Biochemist: The target is an antitoxin SocA-like Panacea domain-containing protein from Arcobacteraceae. Its site spans helices, strands and loops, mixing acidic and hydrophobic side chains.

The target sequence is MNIDMTKVANIILYMLHKQVKQLNDKKILIMLFLIDYNHLNFCGKKITKDKYKKSARYPEAVILSELFDIIANSEDLEEDDERIYLIQELFDYLDIEIKEKENFIELNFIKLPDEDFDESTFSKDEMKTIHKIVSLYKDFSSRNLANECFKIEEVRKTPKDEIII

The starting binder, a nanobody, is QVQLVESGGGLVQAGGSLRLSCAASGFNFRVWRMEWYRQAPGKEREGVSYIRSVGHGTRYADSVKGRFTISRDNAKNTVYLQMNSLKPEDTAVYYCNVRVLEKGIGLQSYWGQGTQVTVSA

Computed backbone of the complex, before any changes:
């Protein structure tokens, strides 16, 4: 699976450091799309290396959405499943609180004590994109974030279930 | 089933040392972050130290930095806390903890029963 979980974890730590409100799995997935999309346009490459698929509500991260679903739904994985190692890498940096809502399960992300993002994980240009996007959207609701994604022509024009980026 | 068993606590004079052990079983020990917590009488449980599974990183609460060292032995499924230069303020029950994605159960947090450390003046 081609995803940079160290960069994913450190972007989440950066969002926590910047006090992004109610940092849940949905906000993380949408914010990562906006970060990767903007960096792709700025520098010609994504930061996290995940792929994003067109869906009805917002662009879906192909790998990270699957990992979050495994955590939220307590899915049984075989002991040799490579996805366990991606999940444990996330837990090296963060804690996750599972919250049952009336109609869905929500994941909330918690900074471990004395953890902070490691700026040396990112190039100067990557940090520029991350800072810009997090600063711009830190107070947005998940709905408003999704609406921002649909302002992007590449999102609108991509057929359902096809890769946007 | 996940089990964590702490040992090595006791009574020690200020300035002394103790080494705590946490024997772990029932999960893939080598791939998960391990943590030490403590709880003094009348206080909330607080994090003391943790050790990553990947990157081999360690972290410490400010109150114990330079005095405590966390380590792990993956061959023995054991995490350790070496406590040096102990102070009366370190008096607490010490707990080890793990969060694992457990087959058949999902994401779970497990605690040991704790080991008492008492530091006399």
């Amino acid at each position: 699976m081609n995803i940079d979980m160290t960069k994913v974890a450190n972007i989440i730590l950066y969002m926590l450091h910047k006090q992004v409100k109610q940092l849940n799995d949905k906000k993380i997935l949408i914010m990562l799309f906006l970060i990767d999309y903007n960096h792709l346009n700025f520098c010609g490459k994504k930061i996290t290396k995940d792929k994003y698929k067109k869906s009805a509500r917002y662009p879906e991260a192909v790998i990270l959405s699957e990992l979050f679903d495994i955590i939220a739904n307590s899915e049984d994985l075989e002991e040799d499943d490579e996805r366990i190692y991606l999940i444990q890498e996330l837990f090296d940096y963060l804690d996750i609180e599972i919250k049952e809502k009336e109609n869905f399960i929500e994941l909330n992300f918690i900074k471990l004590p004395d953890e902070d993002f490691d700026e040396s994980t990112f190039s100067k240009d990557e940090m520029k994109t991350i800072h810009k996007i997090v600063s711009l959207y830190k107070d947005f609701s998940s709905r408003n974030l999704a609406n921002e994604c649909f302002k992007i022509e590449e999102v609108r024009k991509t057929p359902k279930d096809e890769i946007i980026i | 089933q996940v089990q964590l068993v702490e040992s090595g606590g006791g009574l020690v004079q200020a300035g002394g040392s103790l080494r705590l052990s946490c024997a772990a079983s029932g999960f893939n020990f080598r791939v998960w972050r391990m943590e030490w917590y403590r709880q003094a009488p009348g206080k909330e449980r607080e994090g003391v130290s943790y050790i990553r599974s990947v990157g081999h990183g360690t972290r410490y609460a400010d109150s114990v930095k330079g005095r405590f060292t966390i380590s792990r032995d993956n061959a023995k499924n054991t995490v350790y806390l070496q406590m040096n230069s102990l102070k009366p303020e370190d008096t607490a029950v010490y707990y080890c903890n793990v969060r694992v994605l457990e087959k058949g159960i999902g994401l779970q947090s497990y605690w040991g029963q704790g080991t008492q450390v008492t530091v006399s003046a």

Structural biologist: All structures and outcomes here are computed, not measured. Numbering runs sequentially along each chain, without an antibody scheme. Mutations always refer to the binder.

Biochemist: What happens to affinity with N28V+Y50Q+V54F+L107F?

Structural biologist: Predicted affinity falls sharply, and the binder cannot be placed reliably. Originally, Y50 in CDR2 hydrogen-bonds to target P113 and E115, while L107 in CDR3 rests against target F91 and I98. Disturbing either could be costly, but four simultaneous mutations obscure the cause.

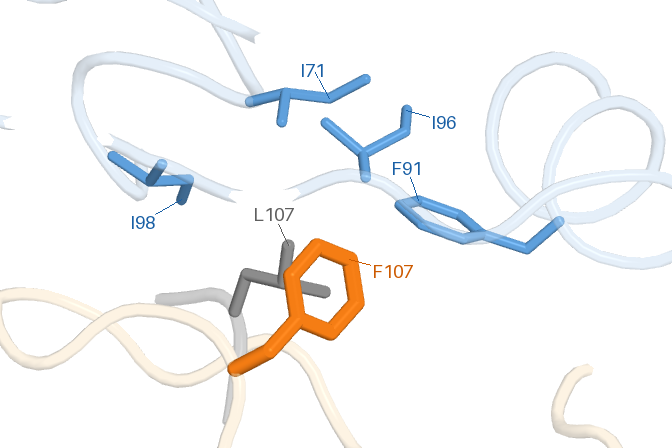
L107F beside target I71, F91, I96 and I98, with the old side chain gray, the new one orange and target residues blue. Here and below, any dashes link polar atoms that lie close in one sampled model; the discussion ignores those that don't recur across predictions.

Biochemist: How would I105S fare against the starting design?

Structural biologist: Likely on par, by prediction, so it is not kept. This CDR3 isoleucine only grazes target S74 and D76, and serine still brushes S74. The hydrophobic bulk seems dispensable.

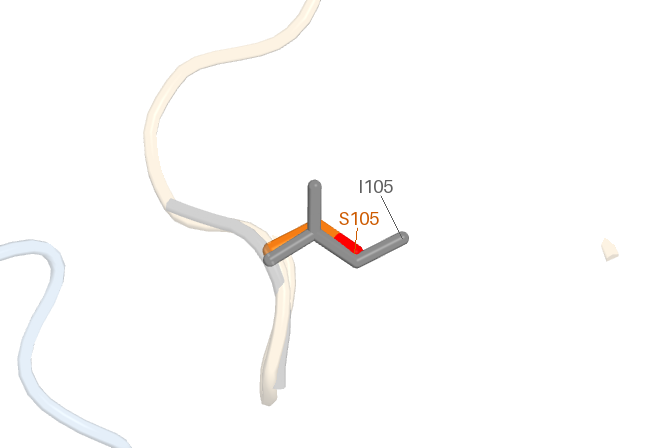
I105S, with no target residue near enough to draw.

Biochemist: Would S53H+V54L make a stronger or weaker candidate?

Structural biologist: Weaker, the prediction suggests, with no dependable pose. In CDR2, S53 hydrogen-bonds to target Q88 and D92, and the backbones of both binder residues also engage D92. Larger side chains may crowd this close approach.

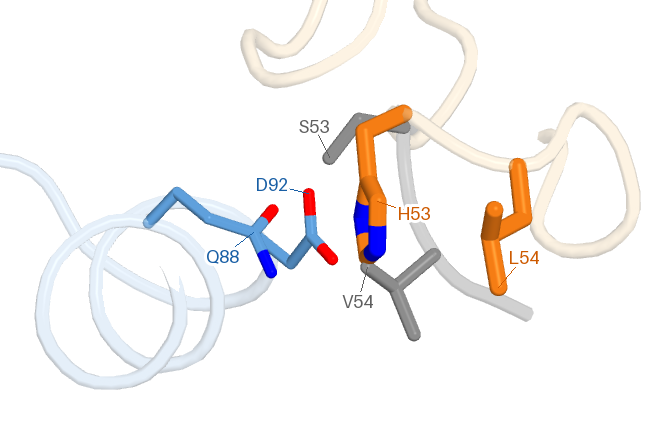
S53H+V54L with target Q88 and D92.

Biochemist: Is the binder improved by K103Y+L107W?

Structural biologist: It appears not; modelled binding worsens and the pose becomes uncertain. Tyrosine cannot reproduce the salt bridge from K103 in CDR3 to target E78, and tryptophan may be too large for leucine's place against target F91 and I98.

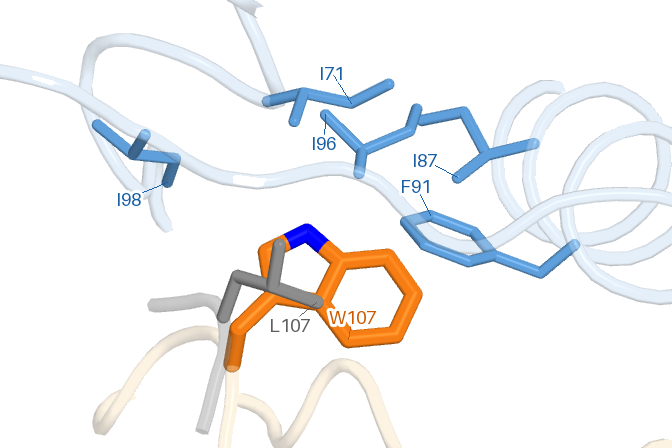
L107W among target I71, I87, F91, I96 and I98.

Biochemist: Is Y50V+R52H+R99E+G104D predicted to be an improvement?

Structural biologist: No, a large step backward, without a credible pose. The starting binder's R52 and R99 form salt bridges with target E115 and D95, respectively. Removing both positive charges while adding two negative ones plausibly suits this acidic surface poorly.

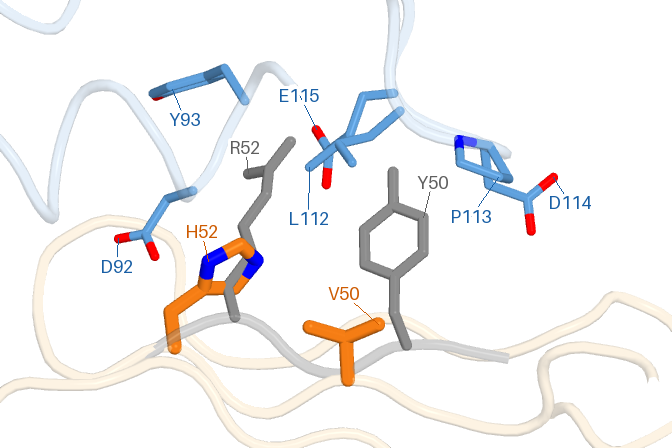
R52H and Y50V with target D92, Y93, L112, P113, D114 and E115.

Biochemist: How would you characterise V31Q+Y50W+S53T+L107W?

Structural biologist: Very unfavourable: predicted binding suffers badly, and no clear arrangement emerges. All four original residues touch the target, including V31 in CDR1 against target Y85. Every replacement is larger, so crowding is possible.

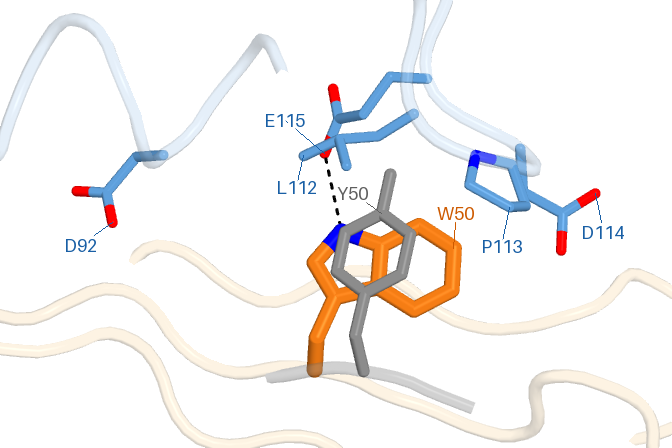
Y50W near target D92, L112, P113, D114 and E115.

Biochemist: What does R52L+S53G+R99P+G106R do to affinity?

Structural biologist: Computed affinity drops steeply, leaving the pose unresolved. The side chains that bond to target Q88, D92, D95 and E115 from binder positions 52, 53 and 99 give way to ones that cannot hydrogen-bond. Proline may also distort CDR3.

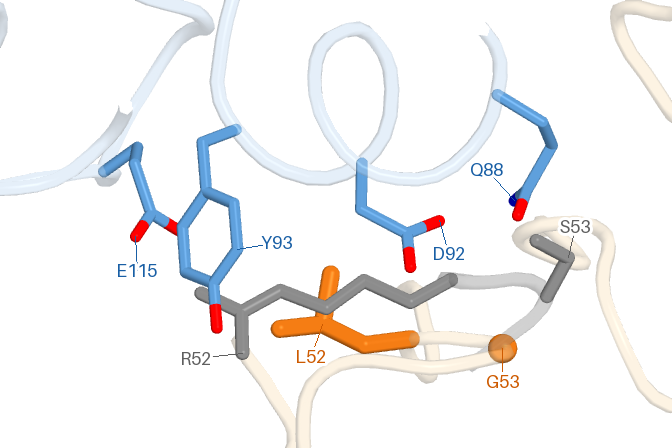
R52L and S53G with target Q88, D92, Y93 and E115.

Biochemist: How would N28R+R52H compare with the starting design?

Structural biologist: Likely better, by prediction, and it becomes the best design so far. H52 keeps arginine's packing on target D92 and Y93 and its bond to the D92 backbone, while a hydrogen bond replaces the salt bridge to target E115. In CDR1, N28 skimmed target Y85; R28 lies loosely near target E78 and E79, perhaps complementing their charge. Either mutation could account for the gain.

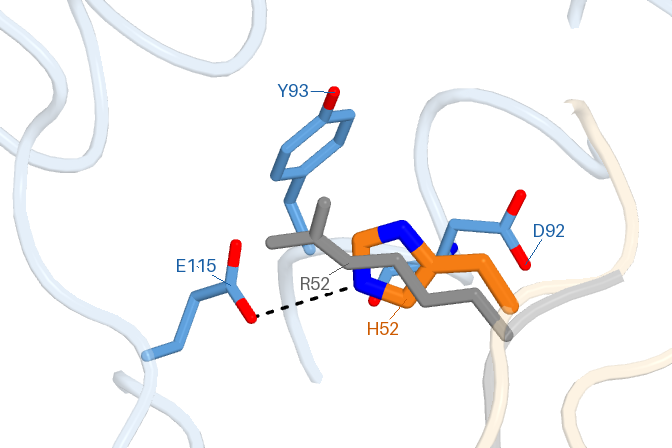
R52H with target D92, Y93 and E115.

Biochemist: On that background, is R28W+Y50F+S53V+I105V stronger or weaker?

Structural biologist: Much weaker in the prediction, with no trustworthy placement. Y50F and S53V each remove a hydroxyl from a residue that hydrogen-bonds to the target, which may leave target E115 and D92 short of partners.

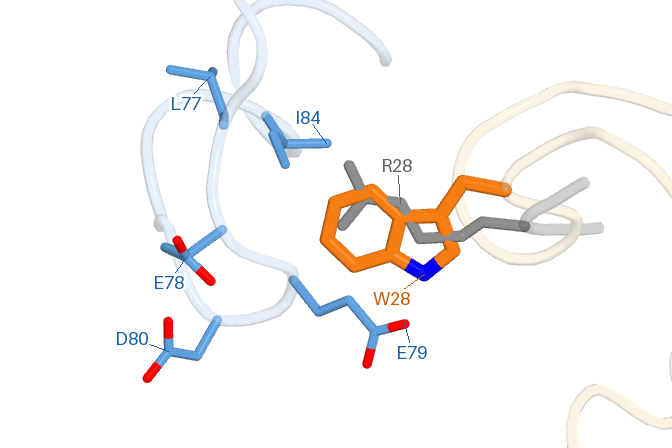
R28W near target L77, E78, E79, D80 and I84.

Biochemist: Does H52Y+S53H improve the binder?

Structural biologist: It appears not; modelled binding worsens greatly, and the binder shifts. Y52 hydrogen-bonds to target D92 but loses target Y93 and E115. H53 gives up serine's bonds to target Q88 and D92, settling against target I84 and Y85. The larger pair apparently cannot fit the original arrangement.

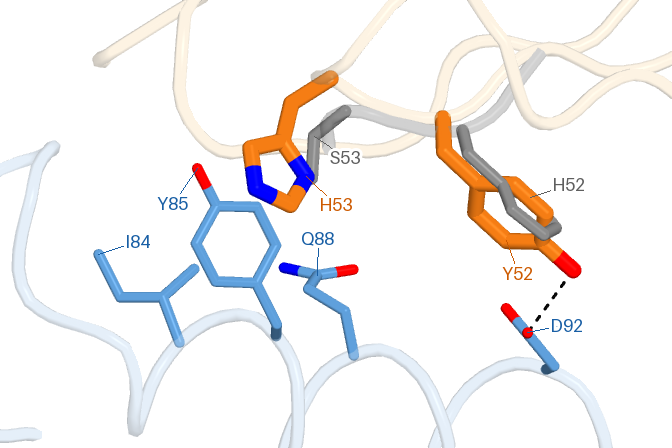
H52Y+S53H with target I84, Y85, Q88 and D92, the old binder overlaid on the new pose.

Biochemist: Is G104I expected to improve on the best design so far?

Structural biologist: No, a step backward. G104 in CDR3 makes a backbone-to-backbone hydrogen bond with target S74, which isoleucine hardly reaches. Its branched side chain probably hinders the loop shape that bond needs.

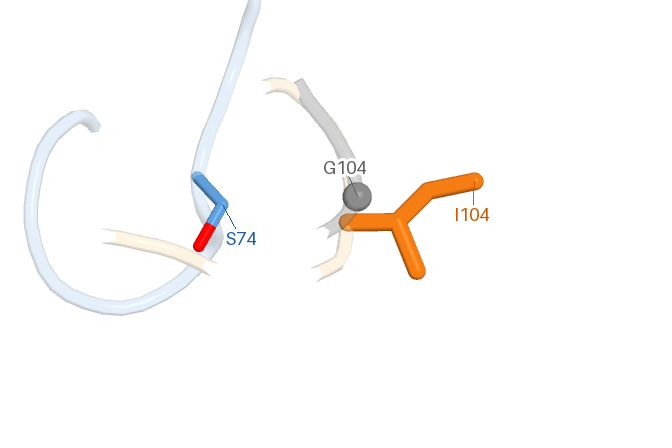
G104I beside target S74.

Biochemist: How would you describe the effect of S53I+G106S?

Structural biologist: Strongly unfavourable for predicted binding, with the pose in doubt. Isoleucine cannot supply serine's side-chain hydrogen bonding around target Q88 and D92. Replacing G106 may also disturb its backbone bond to target S74.

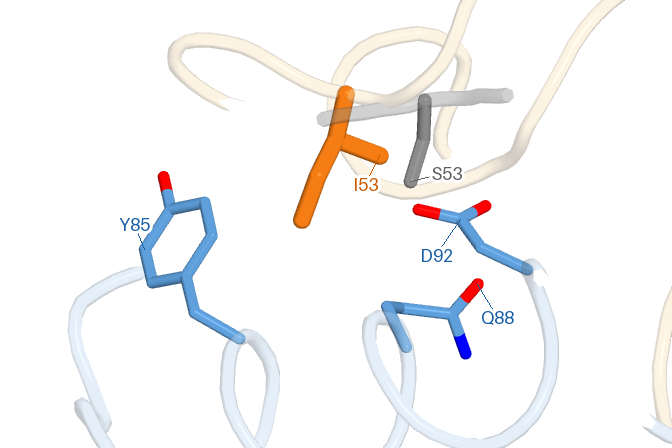
S53I with target Y85, Q88 and D92.

Biochemist: What happens to affinity with R30K+V31L+Y50R+I105T?

Structural biologist: Predicted affinity rises, and all four are carried forward. R50 retains tyrosine's contacts with target L112 and the P113 backbone, and turns the hydrogen bond to target E115 into a salt bridge. Where V31 leaned on target Q88, L31 bonds to it through its backbone. K30 and T105 contact little, and two CDR3 bonds to target S74 disappear. The new charge pair is an attractive explanation, though not an isolated one.

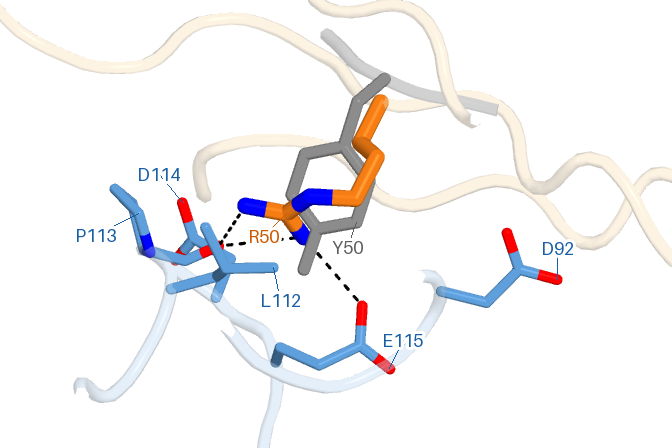
Y50R with target D92, L112, P113, D114 and E115.

Biochemist: How would G47R+L107V fare against that design?

Structural biologist: Likely far worse, by prediction. Framework position 47, previously out of contact, now reaches target P113 and E115, while binder R50 loses target L112 and P113, so the arginines may compete. V107 keeps target F91 and I98 but loses I96. An added salt bridge need not help overall.

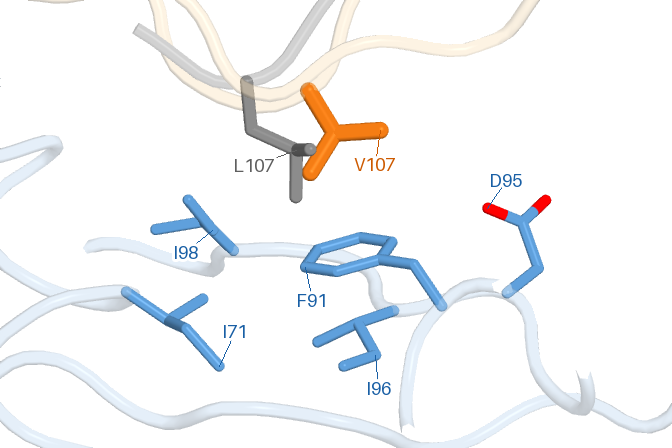
L107V with target I71, F91, D95, I96 and I98.

Biochemist: Is K30D a stronger or weaker candidate?

Structural biologist: Stronger, the prediction suggests, so it is kept. K30 in CDR1 scarcely met target Q88, whereas D30 hydrogen-bonds to it through its backbone. Binder R28 and L31 also gain contacts with target Y85. The aspartate side chain has no target partner, so it may act by adjusting the loop.

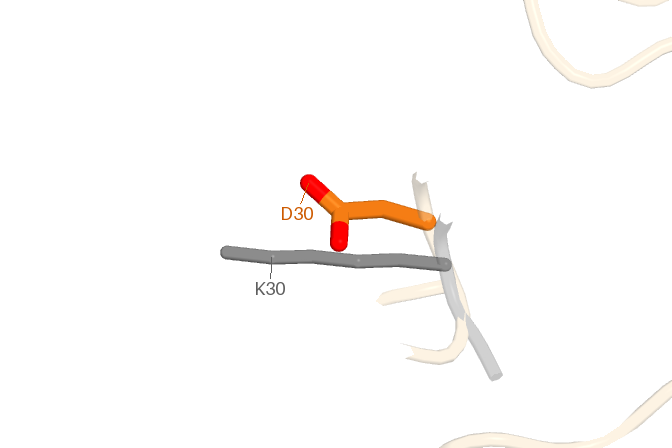
K30D, with no target residue within drawing range.

Biochemist: Is the binder improved by R28V+L101V+G104N+G106Y?

Structural biologist: It appears not; computed binding worsens markedly. V28 loses the hydrogen bond to target Y85, and the shorter V101 in CDR3 keeps target I71 but loses I87. N104 still bonds to target S74, while Y106 trades that bond for packing on target A72 and I98. The new packing apparently does not repay the losses.

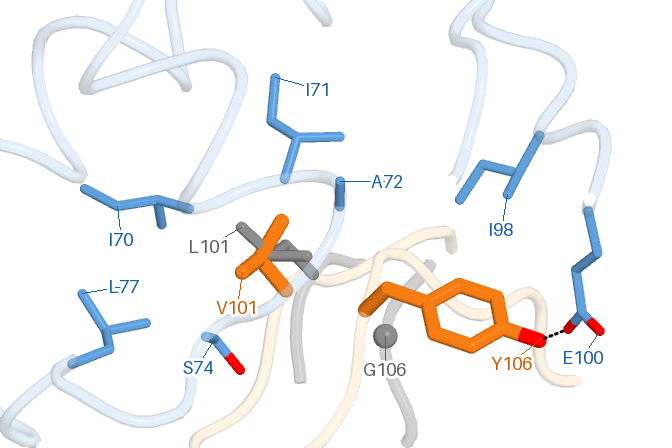
L101V and G106Y with target I70, I71, A72, S74, L77, I98 and E100.

Biochemist: Which design is best overall?

Structural biologist: The one carrying N28R+R30D+V31L+Y50R+R52H+I105T relative to the start. Its predicted binding is far better, with a confidently modelled interface.

Its sequence is QVQLVESGGGLVQAGGSLRLSCAASGFRFDLWRMEWYRQAPGKEREGVSRIHSVGHGTRYADSVKGRFTISRDNAKNTVYLQMNSLKPEDTAVYYCNVRVLEKGTGLQSYWGQGTQVTVSA

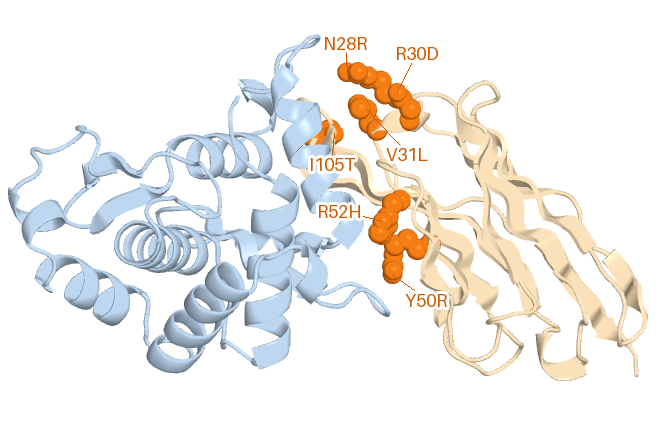
The final complex, with the target pale blue, the binder pale orange and side chains differing from the start as orange spheres.

Biochemist: What does this target want from a binder?

Structural biologist: The predictions favour positive partners for its acidic residues: binder R50 and R59 at target E115, and R99 at target D95. Around target D92, they favour H52 and a small, polar S53, with R33 bonding to nearby target backbone. Binder L101 and L107 cover the hydrophobic patch of target I71, I87, F91, I96 and I98, while glycines at 104 and 106 bring the CDR3 backbone to target S74. In CDR1, R28, D30 and L31 engage target Y85 and Q88.

The predictions discourage isoleucine at 104, replacing S53, resizing either CDR3 leucine, removing the charge at 99 and adding arginine at 47 alongside R50. Only the first of these warnings rests on a single mutation; the others are inferred from combinations.